The target was the YozE SAM-like domain-containing protein from Fusobacterium.

Target sequence: MKSFIEWLKTSQYLNSDSIKGDIARDILRDKTFPDTSEEERLVSYMNSKLKYGALAPLSEFKAIYKSYLAYINKDN

Starting nanobody binder, numbered sequentially rather than by an antibody scheme: QLQLVESGGGLVQAGGSMRLSCAASGSISNHLMGWHRQAPGKQRELVAAIVNGGTKYDDSVKGRFTISRDNTKNTVYLQMNSLKVEDTAVYYCARLGFLPSSRDYWGQGTQVTVSS

Co-folded model of the target and the binder:
């Protein structure tokens, strides 16, 4: 089972020309991004670090995480 | 190779209006786009940003400036009203990342000069 970061590197978002794709690529370039798969810790990090605050990128990140949940739930 | 080209700058009297344009060589509809400015002796700072789902403005320009885009022309605009001398700067169009370490892509800038 892949961690969130390991999954993201092979996800549909890495090469997507979209907001979610931009967020995915930004996460992978961020050397301070938490090495955890816990949603609450990742959401807290995103909420504290987004350059431009309330520009709805947090909801886009949560959509990416929902896709990760779907991935790990297939292994059950 | 995304290219961003600003236009529409120039000299304007205080209280006047000006519209800046930013033509992109590729699609902008799914990206965070913004305008920054750099006044002499100051650091480049965010003026306005736009993405699907919202806009953000620096407090110094709220109510006076409006960012918009035309996805069919791959163009971002900055409408500047009630211009003040302190708005004098080089204005840069950018495609912005979302996190502090993200790569941003910059245009070459257009000068806006507000005279009193």
């Amino acid at each position: 089972m892949k961690s969130f970061i390991e999954w993201l590197k092979t996800s549909q978002y890495l090469n997507s020309d979209s907001i979610k794709g931009d967020i995915a690529r930004d996460i992978l370039r961020d050397k301070t991004f938490p090495d955890t798969s816990e949603e609450e810790r990742l959401v807290s990090y995103m909420n504290s670090k987004l350059k431009y605050g309330a520009l709805a990128p947090l909801s886009e990140f949560k959509a990416i995480y929902k896709s990760y949940l779907a991935y790990i739930n297939k292994d059950n | 190779q995304l290219q961003l080209v600003e236009s529409g700058g120039g000299l304007v009297q205080a209280g006047g209006s000006m519209r800046l344009s930013c033509a992109a060589s590729g699609s902008i509809s799914n990206h965070l786009m913004g305008w920054h400015r750099q006044a002499p002796g100051k650091q480049r700072e965010l003026v306005a940003a736009i993405v699907n789902g919202g806009t953000k403005y620096d407090d110094s320009v709220k109510g006076r400036f409006t960012i918009s885009r035309d996805n069919t022309k791959n163009t971002v605009y900055l409408q500047m009203n009630s211009l003040k001398v302190e708005d004098t700067a080089v204005y840069y169009c950018a495609r912005l990342g979302f996190l502090p370490s993200s790569r941003d892509y910059w245009g070459q800038g257009t000068q806006v000069t507000v005279s009193s």

All structures and effects reported here came from computational prediction, and none was measured.

The first design, containing Val51→Ala in CDR2 and Arg103→Tyr in CDR3, was predicted to bind more loosely than the starting sequence. Val51 had rested against target Ile19 and Leu55, whereas the shorter alanine reached only Leu55. Tyr103 lost the arginine's faint contact with target Arg29, and binder Asn30 lost its backbone hydrogen bond to target Ile19. Poorer hydrophobic packing may have contributed, and the starting sequence remained the incumbent.

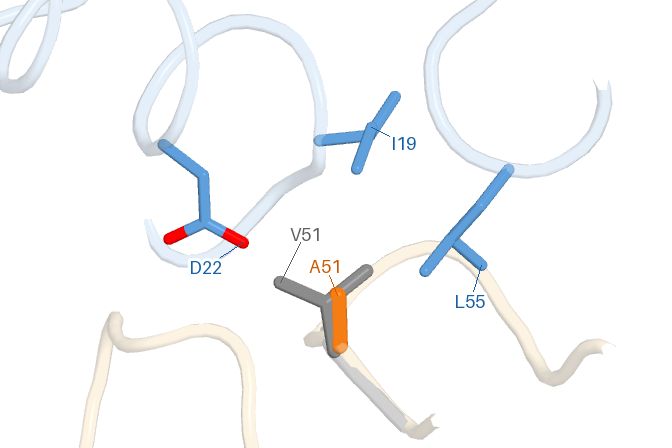
Val51→Ala near target Ile19 and Leu55, with the old binder overlaid on the new pose, the old side chain gray, the new one orange and target residues blue. In every panel, a dashed line is a polar contact in that particular model; some don't hold up in repeat predictions, and the text doesn't count them.

Carrying Gly54→Ala in CDR2 and Phe98→Val in CDR3, the binder was expected to attach more firmly. Position 54 only grazed target Leu55 before and after. Val98 gave up the ring's contacts with target Ile19 and Asp22, kept Ile23 and Pro57, and added Leu50, while its backbone still bonded to target Asp26 and Lys51. Binder Ser102 moved its hydrogen bond from target Asp26 to Lys51, and binder Arg95 lost its salt bridge to target Asp22. The compact valine may have suited this nonpolar patch, although neither swap was tested alone. Both were carried forward.

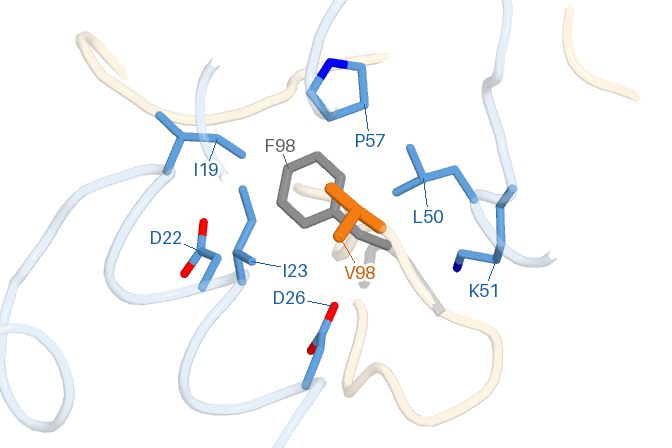
Phe98→Val among target Ile19, Ile23, Leu50 and Pro57.

The variant with Val51→Ala and Leu99→Phe lost predicted affinity relative to the new incumbent. Ala51 again fell short of target Ile19. In CDR3, Phe99 kept the leucine's packing against target Asp26, Ile27, Met46, Lys49 and Leu50 and added Asp30, but lost the backbone hydrogen bond to Asp26. The return of the binder's Arg95 salt bridge apparently did not compensate, and both swaps were dropped.

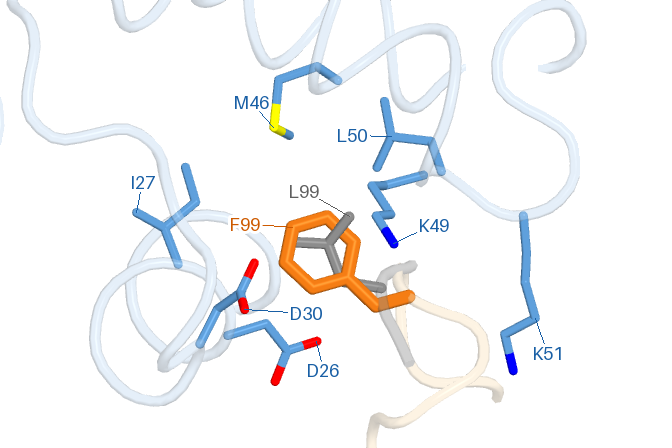
Leu99→Phe beside target Asp26, Ile27, Met46 and Lys49.

Modelled binding after His31→Phe in CDR1 and Val51→Asn was weaker. His31 had hydrogen-bonded to target Asp17 and Asp22, which phenylalanine could touch but not bond to. The polar Asn51 only brushed target Ile19, Leu55 and Glu60, where valine had packed against the first two. Either mismatch in polarity could have explained the loss, and the incumbent stood.

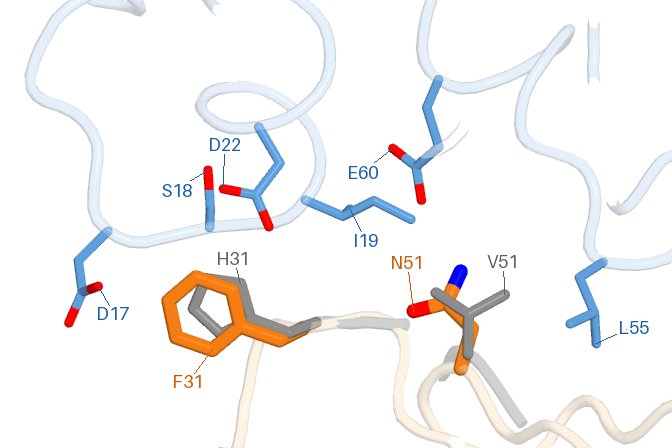
His31→Phe and Val51→Asn with target Asp17, Ile19, Asp22 and Leu55.

Predicted binding with Val51→Leu alone improved, and this design became the incumbent. Leucine stayed against target Ile19 but no longer packed against Leu55, so the contacts did not explain the gain. Together with the alanine and asparagine designs, the result suggested that position 51 favored a hydrophobic side chain long enough to cover target Ile19.

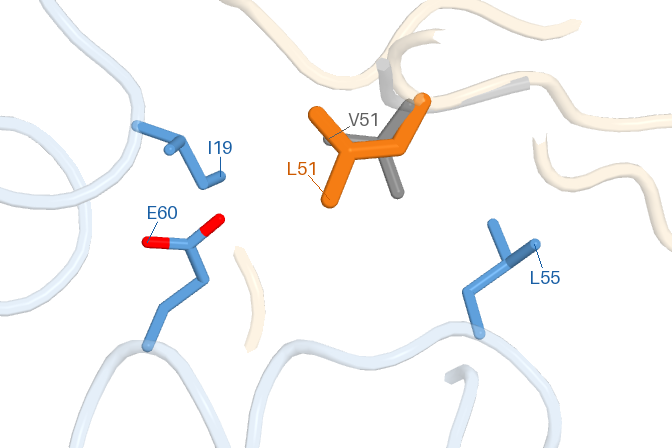
Val51→Leu near target Ile19, Leu55 and Glu60.

Under Pro100→Gly in CDR3, computed binding to the target was impaired. The proline ring had lain against target Lys49, while glycine made only marginal contact with Lys49 and Lys51. Binder Leu32 also parted from target Leu55, and binder Val98 from target Pro57. Proline probably supplied both a packing surface and loop stiffness, and it was retained.

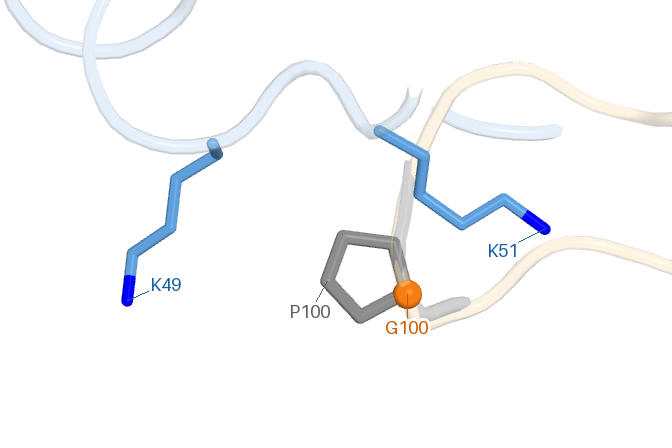
Pro100→Gly next to target Lys49 and Lys51.

The sequence containing Ser102→Gly and Arg103→Pro in CDR3 was predicted to bind more tightly. Gly102 used its backbone to maintain the hydrogen bond that serine had made to target Lys51. Pro103 packed against target Arg29 as arginine had, but without setting one positive charge beside another. Framework His36 gained contact with target Tyr52, and binder Leu51 with target Ala56 and Pro57, although binder Leu32 left target Tyr52 and Leu55. Relief of repulsion was a plausible cause, as was a change in loop shape. The pair entered the incumbent together.

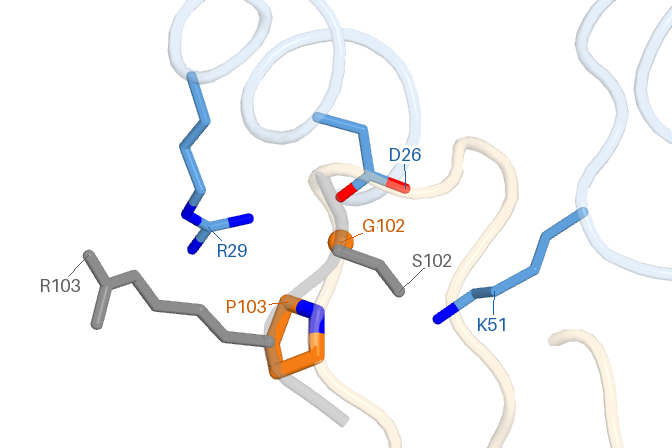
Ser102→Gly and Arg103→Pro with target Asp26, Arg29 and Lys51.

Carrying Pro100→Asp and Ser101→Asp, the binder was expected to attach less firmly. Asp100 still lay against target Lys49 and added a backbone hydrogen bond to it. Ser101, however, had bonded to the backbone of target Asp26 and packed against Arg29 and Asp30, and Asp101 exchanged those contacts for a negative charge close to Asp30. That repulsion, the loss of the proline or both may have been responsible. Neither swap was kept.

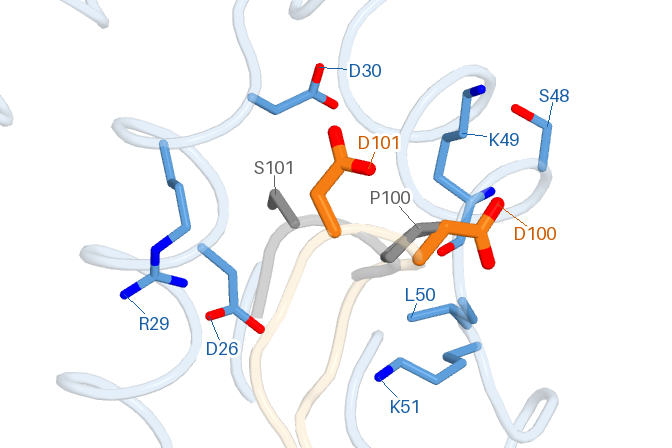
Pro100→Asp and Ser101→Asp near target Asp26, Arg29, Asp30 and Lys49.

The variant with Leu32→Phe in CDR1 and Gly102→Asn lost much of its predicted affinity and was discarded. Both new residues made more contact: Phe32 met target Tyr52, Ala54 and Pro57, and Asn102 bonded to the backbone of target Asp26 while keeping the bond to Lys51. Meanwhile, binder Leu99 and Ser101 lost their own hydrogen bonds to target Asp26. The asparagine may have displaced its neighbors, but its effect could not be separated from that of the added ring.

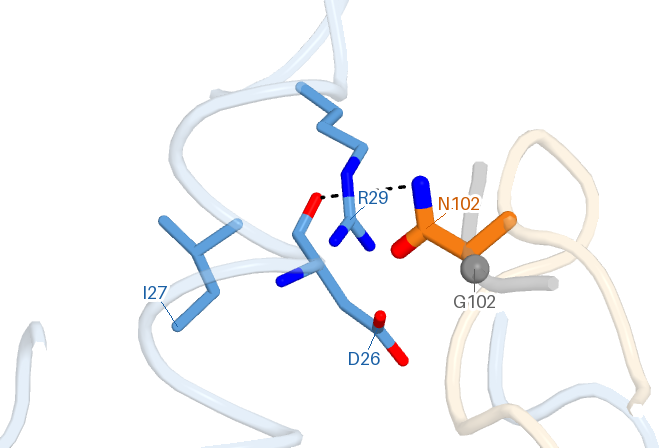
Gly102→Asn beside target Asp26, Ile27 and Arg29.

Modelled binding after Gly97→Lys and Gly102→Glu was far weaker. Lys97 packed against target Asp26, which glycine had only skimmed, but Glu102 lost the backbone bond to target Lys51 and found no stable partner. Binder His36 also left target Tyr52. The CDR3 loop possibly needed the small size or backbone freedom of glycine at one or both positions, and the incumbent kept both glycines.

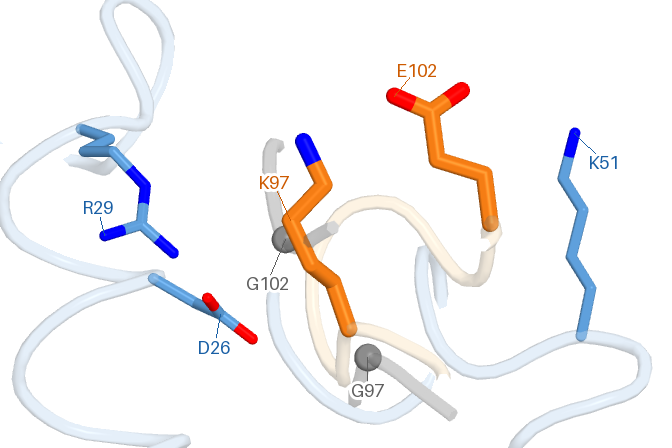
Gly97→Lys and Gly102→Glu with target Asp26, Arg29 and Lys51.

Predicted binding with Asn30→Tyr in CDR1 held at about the incumbent's level. Both residues lay against target Ser18 and formed a backbone-to-backbone hydrogen bond with Ile19. Such a bond required no particular side chain, which probably explained the tolerance. The swap was not adopted.

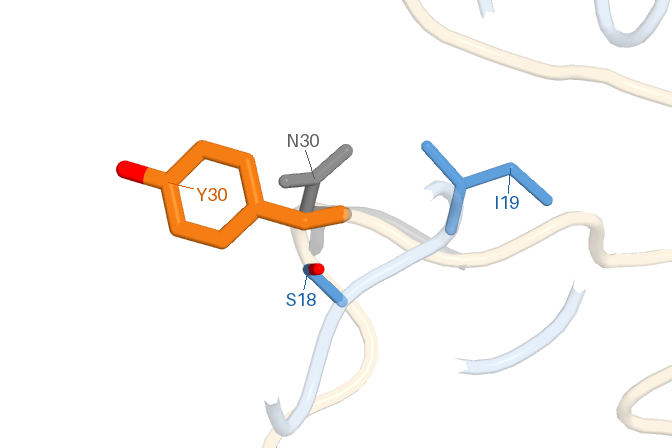
Asn30→Tyr next to target Ser18 and Ile19.

Under Arg95→Asn in CDR3, computed binding was impaired. In the incumbent, Arg95 formed salt bridges with target Asp17 and Asp22, whereas the short, neutral asparagine scarcely reached Asp22. Those bridges apparently outweighed the arginine's proximity to the like charge of target Arg25, and Arg95 stayed.

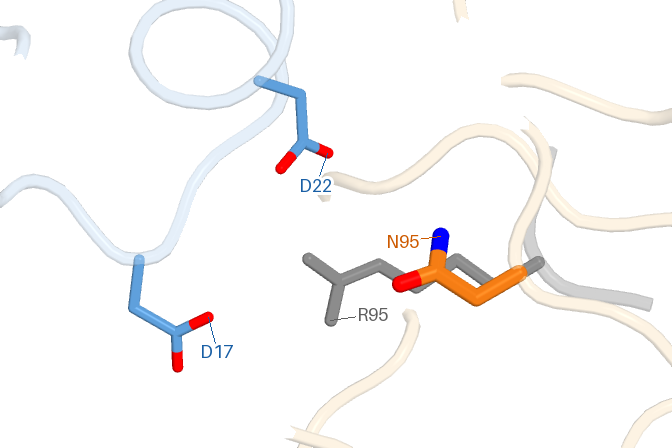
Arg95→Asn with target Asp17 and Asp22.

The sequence containing Leu99→Phe alone was predicted to bind far more loosely. The ring kept the leucine's contacts with target Asp26, Ile27, Met46 and Lys49, including the backbone bond, and added Asp30 and Leu50, so the local contacts did not explain the loss. Elsewhere the contacts shifted, with binder His36, Leu51 and Lys56 leaving target Tyr52, Ala56 and Gly53, respectively. The bulkier residue may have altered how the binder sat, and leucine was retained.

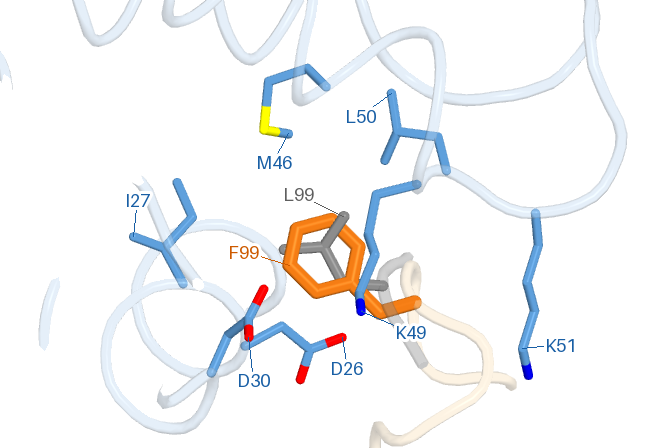
Leu99→Phe among target Ile27, Asp30, Met46 and Leu50.

Carrying Ser101→His and Asp104→Phe in CDR3, the binder was expected to attach much less firmly. His101 kept contact with target Asp30 but lost Arg29 and the bond to the Asp26 backbone. Asp104 had formed a salt bridge with target Lys51 and a hydrogen bond with Tyr52, and phenylalanine hardly touched either. Removing polar anchors at both positions probably accounted for the decline, and the incumbent was unchanged.

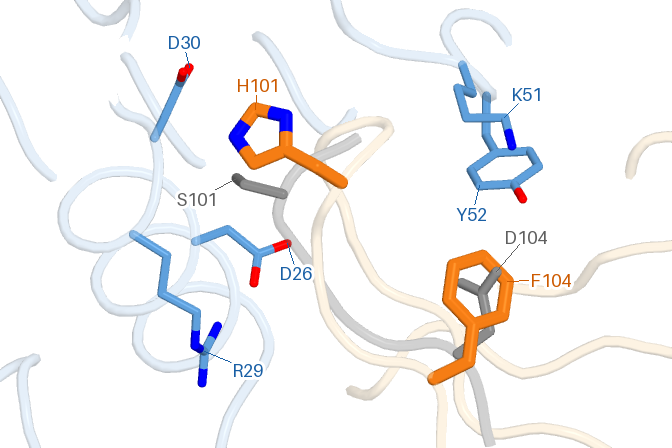
Ser101→His and Asp104→Phe near target Asp26, Asp30, Lys51 and Tyr52.

The Asp104→Ile variant lost predicted affinity and was set aside. Isoleucine could replace neither the salt bridge to target Lys51 nor the hydrogen bond to Tyr52, and it made no lasting target contact. This single swap supported the inference that the carboxylate at position 104 mattered in itself.

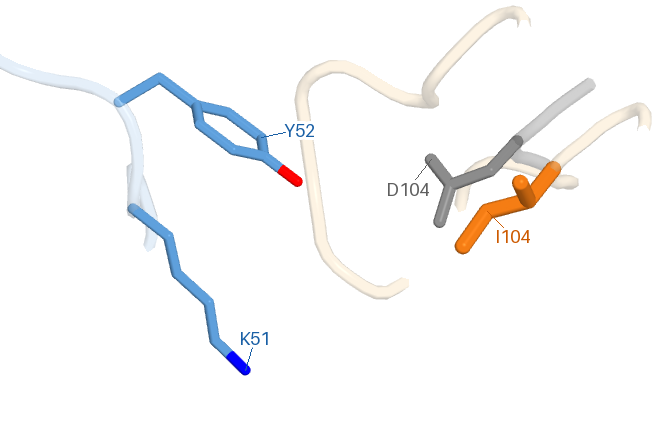
Asp104→Ile beside target Lys51 and Tyr52.

Under Leu99→Gly and Asp104→Gly, computed binding was severely impaired. The binder could not be placed reliably on the target, so its new contacts were unknown. The swaps removed both the side chain that had packed against target Ile27 and Met46 and the charge that had paired with target Lys51, presumably leaving CDR3 poorly anchored. Neither was carried forward.

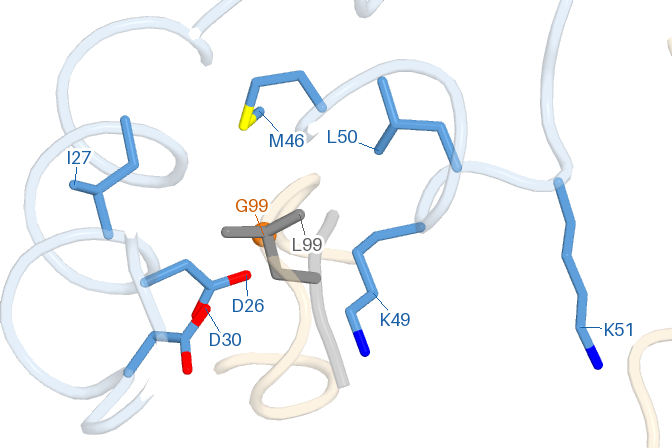
Leu99→Gly with target Asp26, Ile27, Met46 and Lys49.

The best design overall combined Val51→Leu, Gly54→Ala, Phe98→Val, Ser102→Gly and Arg103→Pro. It was predicted to bind far better than the starting nanobody, and its interface was modelled with confidence.

Final sequence: QLQLVESGGGLVQAGGSMRLSCAASGSISNHLMGWHRQAPGKQRELVAAILNGATKYDDSVKGRFTISRDNTKNTVYLQMNSLKVEDTAVYYCARLGVLPSGPDYWGQGTQVTVSS

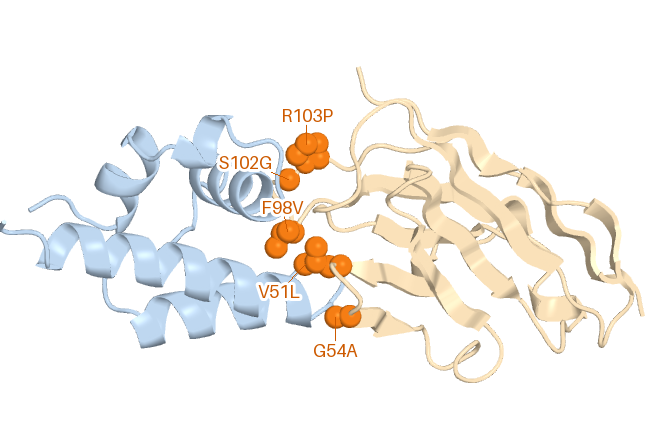
The whole final complex, with the target pale blue, the binder pale orange and side chains that differ from the start as orange spheres.

Overall, the predictions favored an interface carried mainly by CDR3, with aliphatic side chains on the target's nonpolar patches. These were Val98 against target Ile23 and Pro57, Leu99 against target Ile27 and Met46, and, from CDR2, Leu51 against target Ile19. Around them, the predictions favored complementary charges, with Arg95 facing target Asp17 and Asp22 and Asp104 engaging target Lys51 and Tyr52. Pro100 was preferred to glycine against target Lys49, while position 30 tolerated tyrosine. Paired swaps gave less direct support for hydrogen-bonding residues at 31 and 101, glycine at 97 and 102, and an uncharged proline at 103.

The predictions disfavored designs with a small or polar residue at 51, phenylalanine at 99, larger residues at 102, or no charge at 95 or 104. They also suggested avoiding like charges beside target Arg29 and Asp30, and bulk that added contacts at the expense of existing ones.